# Nanobody substitutions against a DUF2187 domain-containing protein from Vagococcus

The target was the DUF2187 domain-containing protein from Vagococcus.

Target sequence: MFRPTKKAVSEEGVAFTPETPVTFVHDGEVESGTVFKQLTNSAIIEIDETEDNDNLMFQSEGKLVVSYDDLHIKKD

Starting nanobody, numbered sequentially along the chain: EVQLLESGGGLVQPGGSLRLSCAASGRTFGTSAMGWFRQAPGKGREFVATILWFGGHAYYGDSVKGRFTISRDNSKNTAYLQMNSLRAEDTAVYYCAAFDVLDGDPDDEEGYKYWGQGTQVTVSS

Predicted starting complex, target first:
Amino acid sequence: MFRPTKKAVSEEGVAFTPETPVTFVHDGEVESGTVFKQLTNSAIIEIDETEDNDNLMFQSEGKLVVSYDDLHIKKD
Amino acid sequence: EVQLLESGGGLVQPGGSLRLSCAASGRTFGTSAMGWFRQAPGKGREFVATILWFGGHAYYGDSVKGRFTISRDNSKNTAYLQMNSLRAEDTAVYYCAAFDVLDGDPDDEEGYKYWGQGTQVTVSS
Repeated sequence: MFRPTKKAVSEEGVAFTPETPVTFVHDGEVESGTVFKQLTNSAIIEIDETEDNDNLMFQSEGKLVVSYDDLHIKKD
Repeated sequence: EVQLLESGGGLVQPGGSLRLSCAASGRTFGTSAMGWFRQAPGKGREFVATILWFGGHAYYGDSVKGRFTISRDNSKNTAYLQMNSLRAEDTAVYYCAAFDVLDGDPDDEEGYKYWGQGTQVTVSS
């Protein structure tokens, strides 16, 4: 049981549990990644490295805070 | 590593306006969120505003909603805090901060690894 010390995840964020695969759009390109941690209105995303996203990976060090409004669950 | 350079503080009359700036140098995306916290004498540090690099979403403390506006120019890696309708209660040292994505919430100071030196804002008649 975790210690209750932080604001609750918003209704929009409930589905974005840790390890959930997600997508988001950066500069008109679809990027993908995995939820690292849920926050109140955003999540920390561990970004999947591709051959085409070196600049994003360098600038973010592989992780990015993304609002739930900008996230989509990756369906299989 | 990120270094933050703040400017724009000063003395202003009630009802007046000030604009704070915070320029980050070093790695640009080490600032996934940039924002301000403030500390008045004898009080704890209070969240003021933050803005995400990705998507430009902004969040505000309840005491400043409607009066303060945070914005960000990612090409300059600089955040701005426009403070309007200032009140005596806004008197504080304002600290620019940049979010560390390893832990924390963007409105919680525990998530911020990088801090500016602070700039004094004094609202006095």

All structures and binding outcomes described here were computed, and none was measured in a laboratory.

## Round 1: V101→G

The substitution V101→G, in the nanobody's CDR3 loop, was predicted to be tolerated. Valine had packed against V65 on a target strand, whereas glycine, with no side chain, only grazed target I44. The nanobody's F54 also lost its contact with target D70. Neither contact appeared essential, and the starting design remained the template, the best design so far and the basis for the next round.

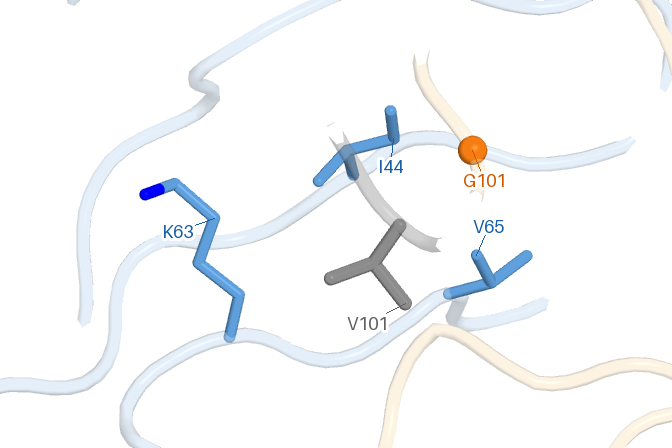
V101→G near target I44, K63 and V65, with the old side chain in gray, the new one in orange and target residues in blue. These views use one predicted model apiece and draw its polar contacts as dashes; a bond that most other predictions lack is treated as absent in the text.

## Round 2: F99→Y

With F99→Y in CDR3, predicted affinity increased. Tyrosine kept the aromatic ring and, like phenylalanine, packed against target V65. Its added hydroxyl made no identified bond to the target, although the nanobody's T28 gained a hydrogen bond to target E61. The benefit may therefore have come from a small adjustment in how the loops sat. The Y99 variant became the template.

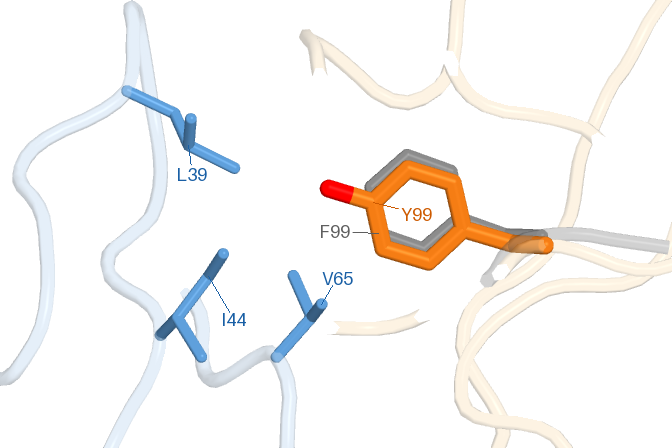
F99→Y beside target L39, I44 and V65.

## Round 3: T31→S

The CDR1 substitution T31→S left predicted binding essentially unchanged. Neither threonine nor serine made a steady contact with the target, so removing a methyl group here presumably had little to disturb. The nanobody's H57 gained packing against target D70 without evident benefit, and the template kept T31.

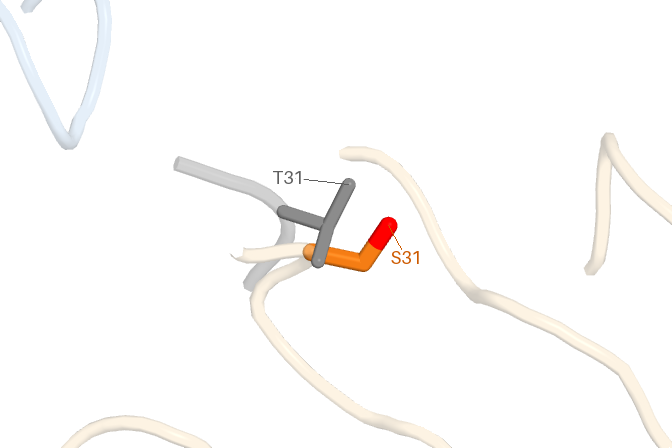
T31→S, with no target residue close enough to be drawn.

## Round 4: L52→I and L102→V

Combining L52→I in CDR2 with L102→V in CDR3 gave a poorer predicted binder. Isoleucine packed against target V65 as leucine had, while the shorter V102 gave up light contacts with target F36, I44 and K63.

Other contacts shifted too. The nanobody's H57 gained packing against target D69, and its Y59 formed hydrogen bonds to target S67 and the backbone of N41. However, its T28 lost the hydrogen bond to target E61, and its W53 and F54 lost packing against target L56 and V25, respectively. The new polar contacts may not have repaid the lost hydrophobic packing. Neither substitution could be blamed individually, and both were dropped.

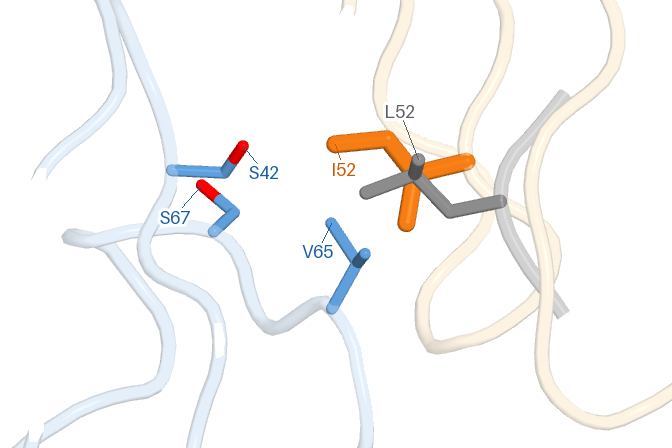
L52→I beside target S42, V65 and S67.

## Round 5: S32→G and D105→K

Together, S32→G in CDR1 and D105→K in CDR3 were predicted to impair binding severely. In the template, S32 had rested against target V65, while D105 had packed against target L39 and hydrogen-bonded to T40, including its backbone. The variant could not be placed reliably on the target, so its contacts were unknown.

Lysine reversed the charge near target K7 and could not accept hydrogen bonds as aspartate does. Glycine removed a small contacting side chain and may have loosened CDR1. Either change could have contributed, and the template was retained.

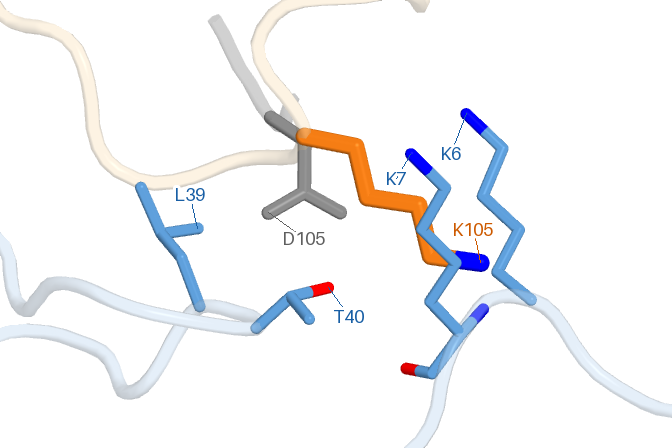
D105→K near target K6, K7, L39 and T40, with the variant laid onto the earlier design's pose.

## Round 6: G55→Y and V101→Q

Predicted affinity decreased sharply with G55→Y in CDR2 and V101→Q in CDR3. The nanobody's G55 had lain lightly against target D70, and its V101 had packed against target K63. No dependable binding arrangement emerged for the variant.

Glycine fits tight spaces and allows backbone turns that other residues resist, so tyrosine may have crowded or reshaped CDR2. Glutamine also put a longer, polar group where a small hydrophobic one had been. These effects were not separated, and neither substitution was kept.

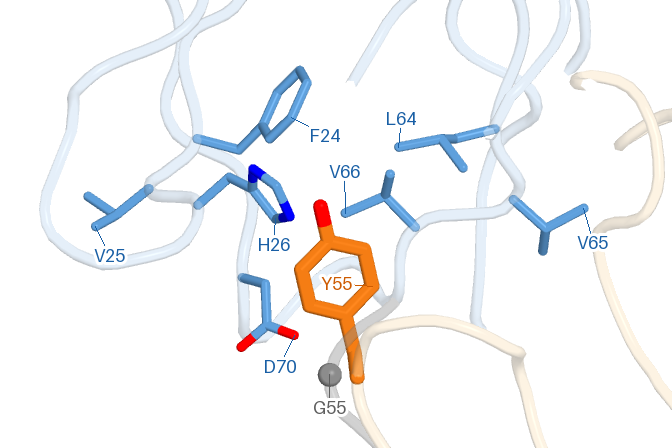
G55→Y near target F24, H26, L64 and D70, with the variant laid onto the earlier design's pose.

## Round 7: L52→F

The single CDR2 substitution L52→F was predicted to be highly damaging. Leucine had packed against target V65, but with phenylalanine the complex had no trustworthy modelled arrangement. Both residues are hydrophobic, which pointed to size or shape as the difficulty: a broad, rigid ring probably did not fit where leucine met the target strand. The template kept L52.

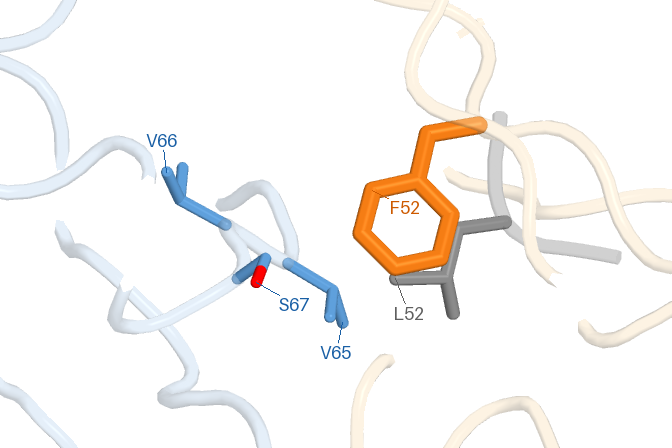
L52→F beside target V65, V66 and S67.

## Round 8: Y99→R and D105→H

The CDR3 pair Y99→R and D105→H produced a much poorer predicted binder. The template had used Y99 to pack against target V65 and D105 to engage target L39 and T40. The variant's position on the target was too uncertain to assign new contacts.

Arginine would have brought a positive charge to a hydrophobic patch, while histidine replaced a compact carboxylate with a larger, mostly neutral ring. Both were plausible liabilities, and both were discarded.

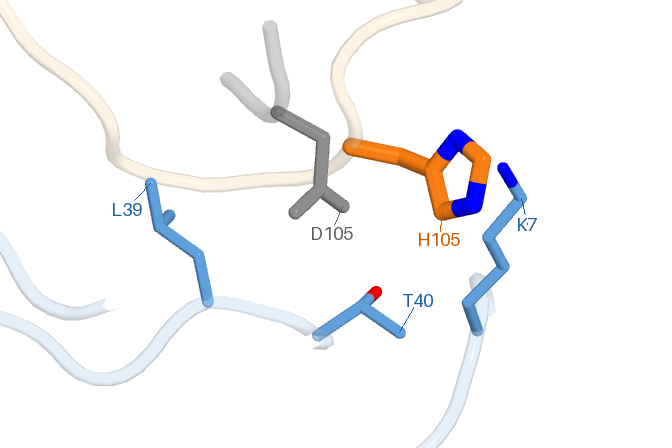
D105→H near target K7, L39 and T40, with the variant laid onto the earlier design's pose.

## Round 9: P106→L

The substitution P106→L in CDR3 was predicted to improve binding. Leucine made only glancing contacts with target L39, S42 and V65, just as proline had. Elsewhere, the nanobody's V101 gained packing against target I44, and its T28 lost the hydrogen bond to target E61.

The contacts at position 106 did not explain the gain. Releasing proline's backbone constraint may have let CDR3 settle better onto the hydrophobic surface. L106 joined Y99 in the new template.

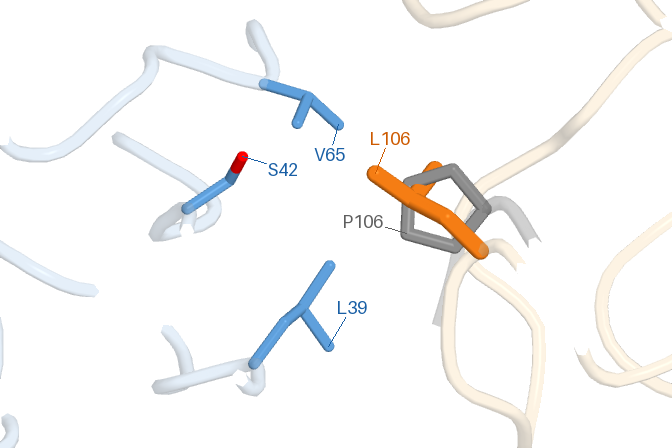
P106→L beside target L39, S42 and V65.

## Round 10: Y59→L

Y59→L, in CDR2, was predicted to be tolerated. Tyrosine had packed against target N41 and hydrogen-bonded to S42, whereas leucine held no steady contact. The salt bridge between nanobody D103 and target K37 also disappeared.

Meanwhile, the nanobody's V101 and L106 gained packing against target F36 and L39, respectively. Those gains may have offset the losses, or the lost contacts may have contributed little. With no clear advantage to leucine, the template kept Y59.

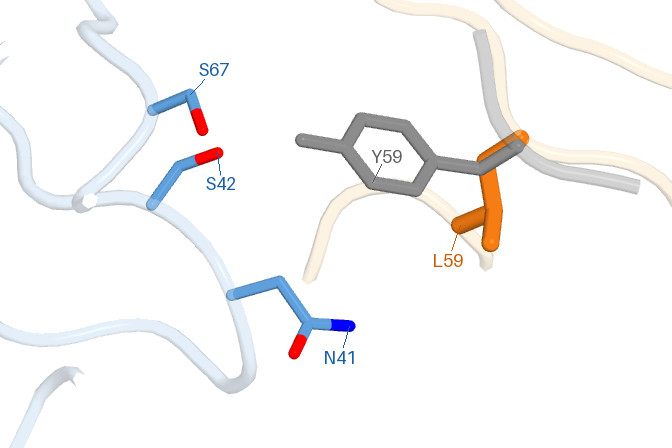
Y59→L near target N41, S42 and S67.

## Round 11: L106→F

The variant carrying L106→F in CDR3 was predicted to bind worse. Phenylalanine packed against target L39 and V65, which leucine had only brushed along with S42. Closer contact was thus no guarantee of a better design. The ring may have strained the loop to make room for itself, although the contacts alone did not reveal the cost. L106 stayed in the template.

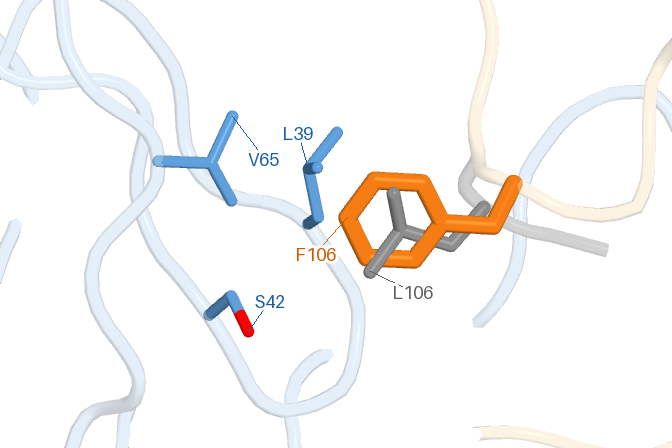
L106→F beside target L39, S42 and V65.

## Round 12: F54→Y

Predicted affinity held steady with F54→Y in CDR2. Phenylalanine had packed against a largely hydrophobic site formed by target F24, V25, H26, L64 and V66. Tyrosine preserved these contacts, reached target D70 and added a hydrogen bond to the backbone of target V25. The nanobody's W53 also gained packing against target H26.

A hydroxyl must give up bonds to water when it enters an interface, which may explain why the new hydrogen bond brought no net gain. The template retained F54.

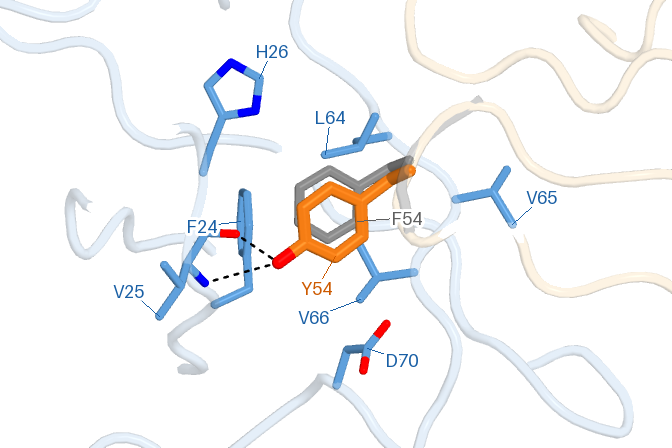
F54→Y among target F24, V25, H26, L64, V66 and D70.

## Round 13: T31→I and D105→I

T31→I in CDR1 and D105→I in CDR3 were together predicted to be severely damaging. In this template, T31 had packed against target S60, and D105 still engaged target L39 and T40. The variant yielded no reliable placement.

Isoleucine could not reproduce aspartate's side-chain hydrogen bonding, a plausible source of the loss. Extra hydrophobic bulk at position 31 could also have mattered, and the pair was set aside.

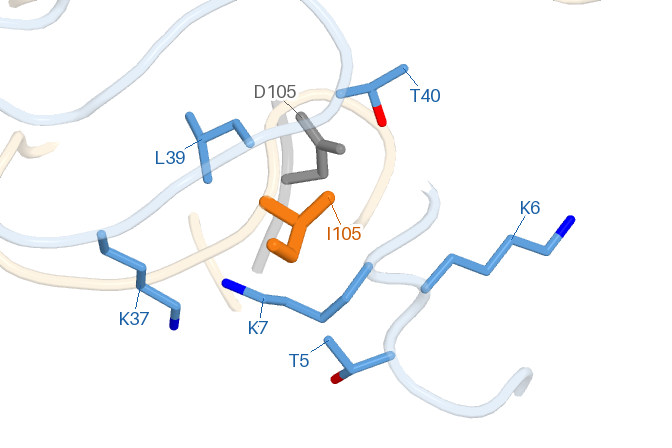
D105→I near target K7, K37, L39 and T40.

## Round 14: F54→W

The CDR2 substitution F54→W made little difference to predicted binding. Tryptophan retained phenylalanine's contacts with target F24, V25, H26, L64 and V66 and extended to target E31 and L56. The nanobody's L106 also packed more closely against target L39 and V65.

The site had now accepted phenylalanine, tyrosine and tryptophan about equally, suggesting that their shared aromatic packing mattered more than added reach. The template was unchanged.

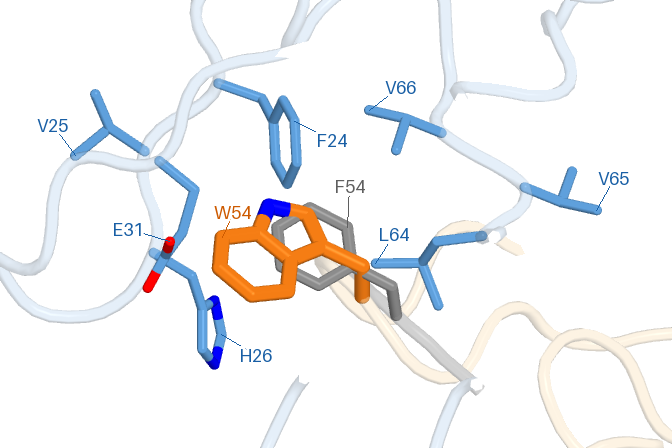
F54→W among target F24, V25, H26, E31, L64 and V66.

## Round 15: G56→L and D103→E

The combination of G56→L in CDR2 and D103→E in CDR3 was predicted to be advantageous. Nanobody position 56 made no steady target contact as either glycine or leucine. D103 had formed a salt bridge with target K37, but the longer glutamate only skimmed that residue. The nanobody's L106 gained packing against target L39.

These contacts offered no clear explanation, and an indirect effect on loop shape was possible. Neither substitution could be credited alone, and both entered the template alongside Y99 and L106.

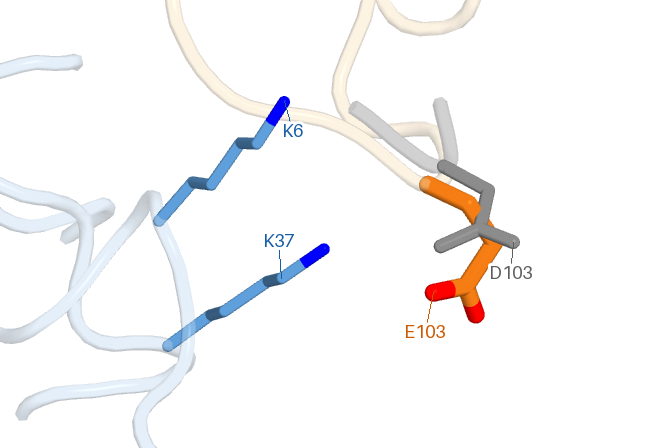
D103→E near target K6 and K37.

## Round 16: Y99→L and L106→I

Predicted affinity decreased when Y99→L and L106→I were combined in CDR3. Y99 had packed against target L39 and V65, whereas leucine at that position merely grazed V65. L106 had packed against target L39, whereas isoleucine made only light contact with L39 and S42.

Both replacements were hydrophobic, but their shapes apparently covered this patch less well. Their separate costs were unknown, and the template kept Y99 and L106.

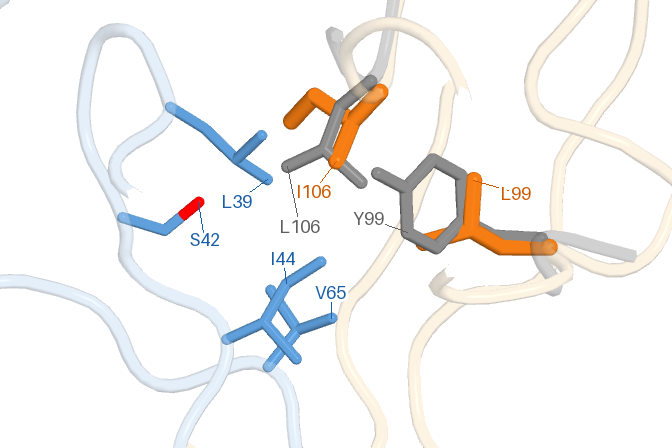
Y99→L and L106→I beside target L39, S42, I44 and V65.

## Round 17: G104→P

G104→P in CDR3 was predicted to impair binding. Glycine had lightly touched target K37 and L39, and proline kept only the faint contact with L39. Nearby, the nanobody's V101 lost packing against target I44, and its D105 lost packing against target L39. New contacts from nanobody F29 to target F58 and E61 evidently did not compensate.

Proline's restricted backbone probably shifted the neighbouring CDR3 residues away from their partners. G104 was retained.

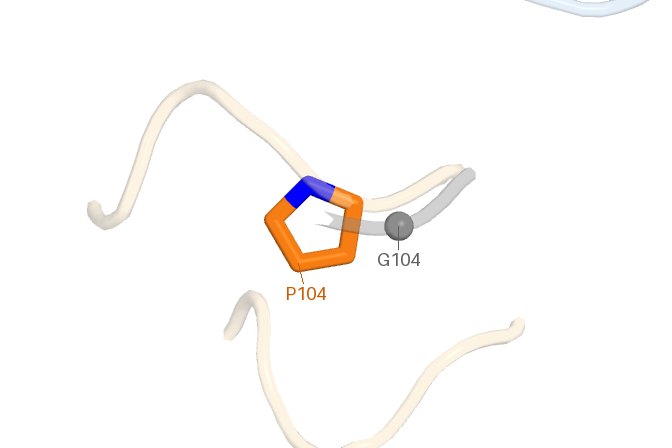
G104→P, with no target residue close enough to be drawn.

## Round 18: T28→I and L102→I

With T28→I in CDR1 and L102→I in CDR3, the nanobody was predicted to bind much worse. Position 28 exchanged a marginal contact with target E61 for one with Q59, and position 102 remained barely in contact with target K37. Such small differences did not account for so large a loss. Isoleucine branches close to the backbone and may have altered a loop's shape, but the cause was unresolved. Neither substitution was carried forward.

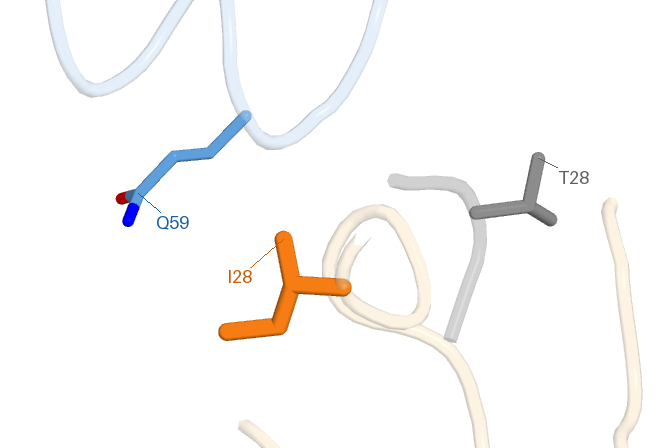
T28→I near target Q59, with the old binder laid onto the new pose.

## Round 19: D105→L

On its own, D105→L in CDR3 caused a large decrease in predicted affinity. Leucine kept the packing against target L39 and added contact with K7, but the hydrogen bonds to target T40 and its backbone were gone.

Leucine resembles aspartate in outline while lacking its charge and hydrogen-bond acceptors, so this round suggested that the polar chemistry was what mattered. That reading also fitted the large predicted losses in the pairs containing lysine, histidine or isoleucine at position 105. The template kept D105.

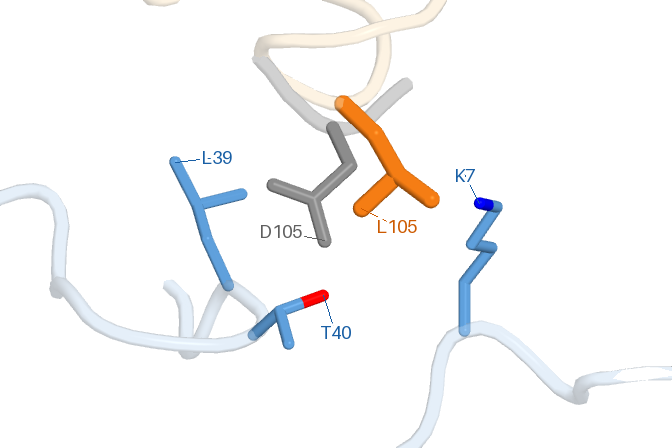
D105→L beside target K7, L39 and T40.

## The final design: F99→Y, P106→L, G56→L and D103→E

The best design overall was the template established in round 15. It was a far better predicted binder than the starting nanobody, and its interface was modelled with confidence.

Final nanobody sequence: EVQLLESGGGLVQPGGSLRLSCAASGRTFGTSAMGWFRQAPGKGREFVATILWFGLHAYYGDSVKGRFTISRDNSKNTAYLQMNSLRAEDTAVYYCAAYDVLEGDLDDEEGYKYWGQGTQVTVSS

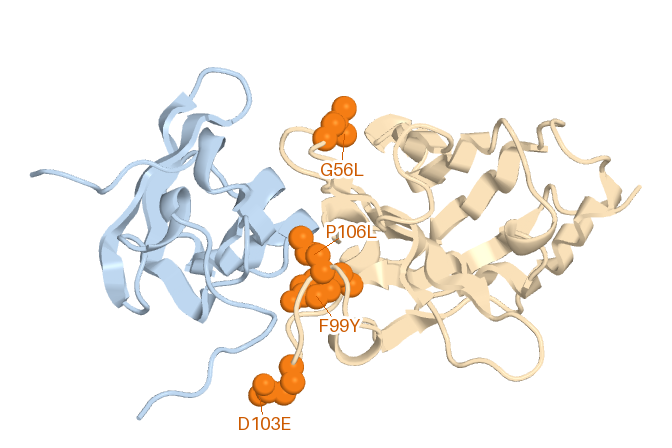
The whole final complex, with the target in pale blue, the nanobody in pale orange and side chains that differ from the start as orange spheres.

## What the predictions favored for this target

The predictions favored hydrophobic packing across the target's strands, with a polar anchor at the L39–T40 loop. In CDR2, an aromatic residue at position 54 suited the site around target F24, V25, H26, L64 and V66, while leucine at 52 fitted against target V65 and S67. In CDR3, tyrosine at 99 covered target L39 and V65, leucine at 106 met L39, and aspartate at 105 hydrogen-bonded to T40. Flexible glycine was preferred to proline at 104, and nanobody L56 and E103 were favored as a pair.

Other modelled contacts came from nanobody residues that were never varied: R27 with target F58, W53 with target L56 and L64, H57 with target S67 and D70, and D107 in a salt bridge with target K7. The nanobody's Y59 and V101 contacted target N41 and I44, respectively, but tolerated smaller replacements.

The predictions argued against replacing D105, putting phenylalanine at 52 or 106, or stiffening position 104 with proline. Extra contacts alone were a poor guide to predicted binding, which appeared to depend more on side chains that fitted the surface while keeping the loops and their polar anchor in place.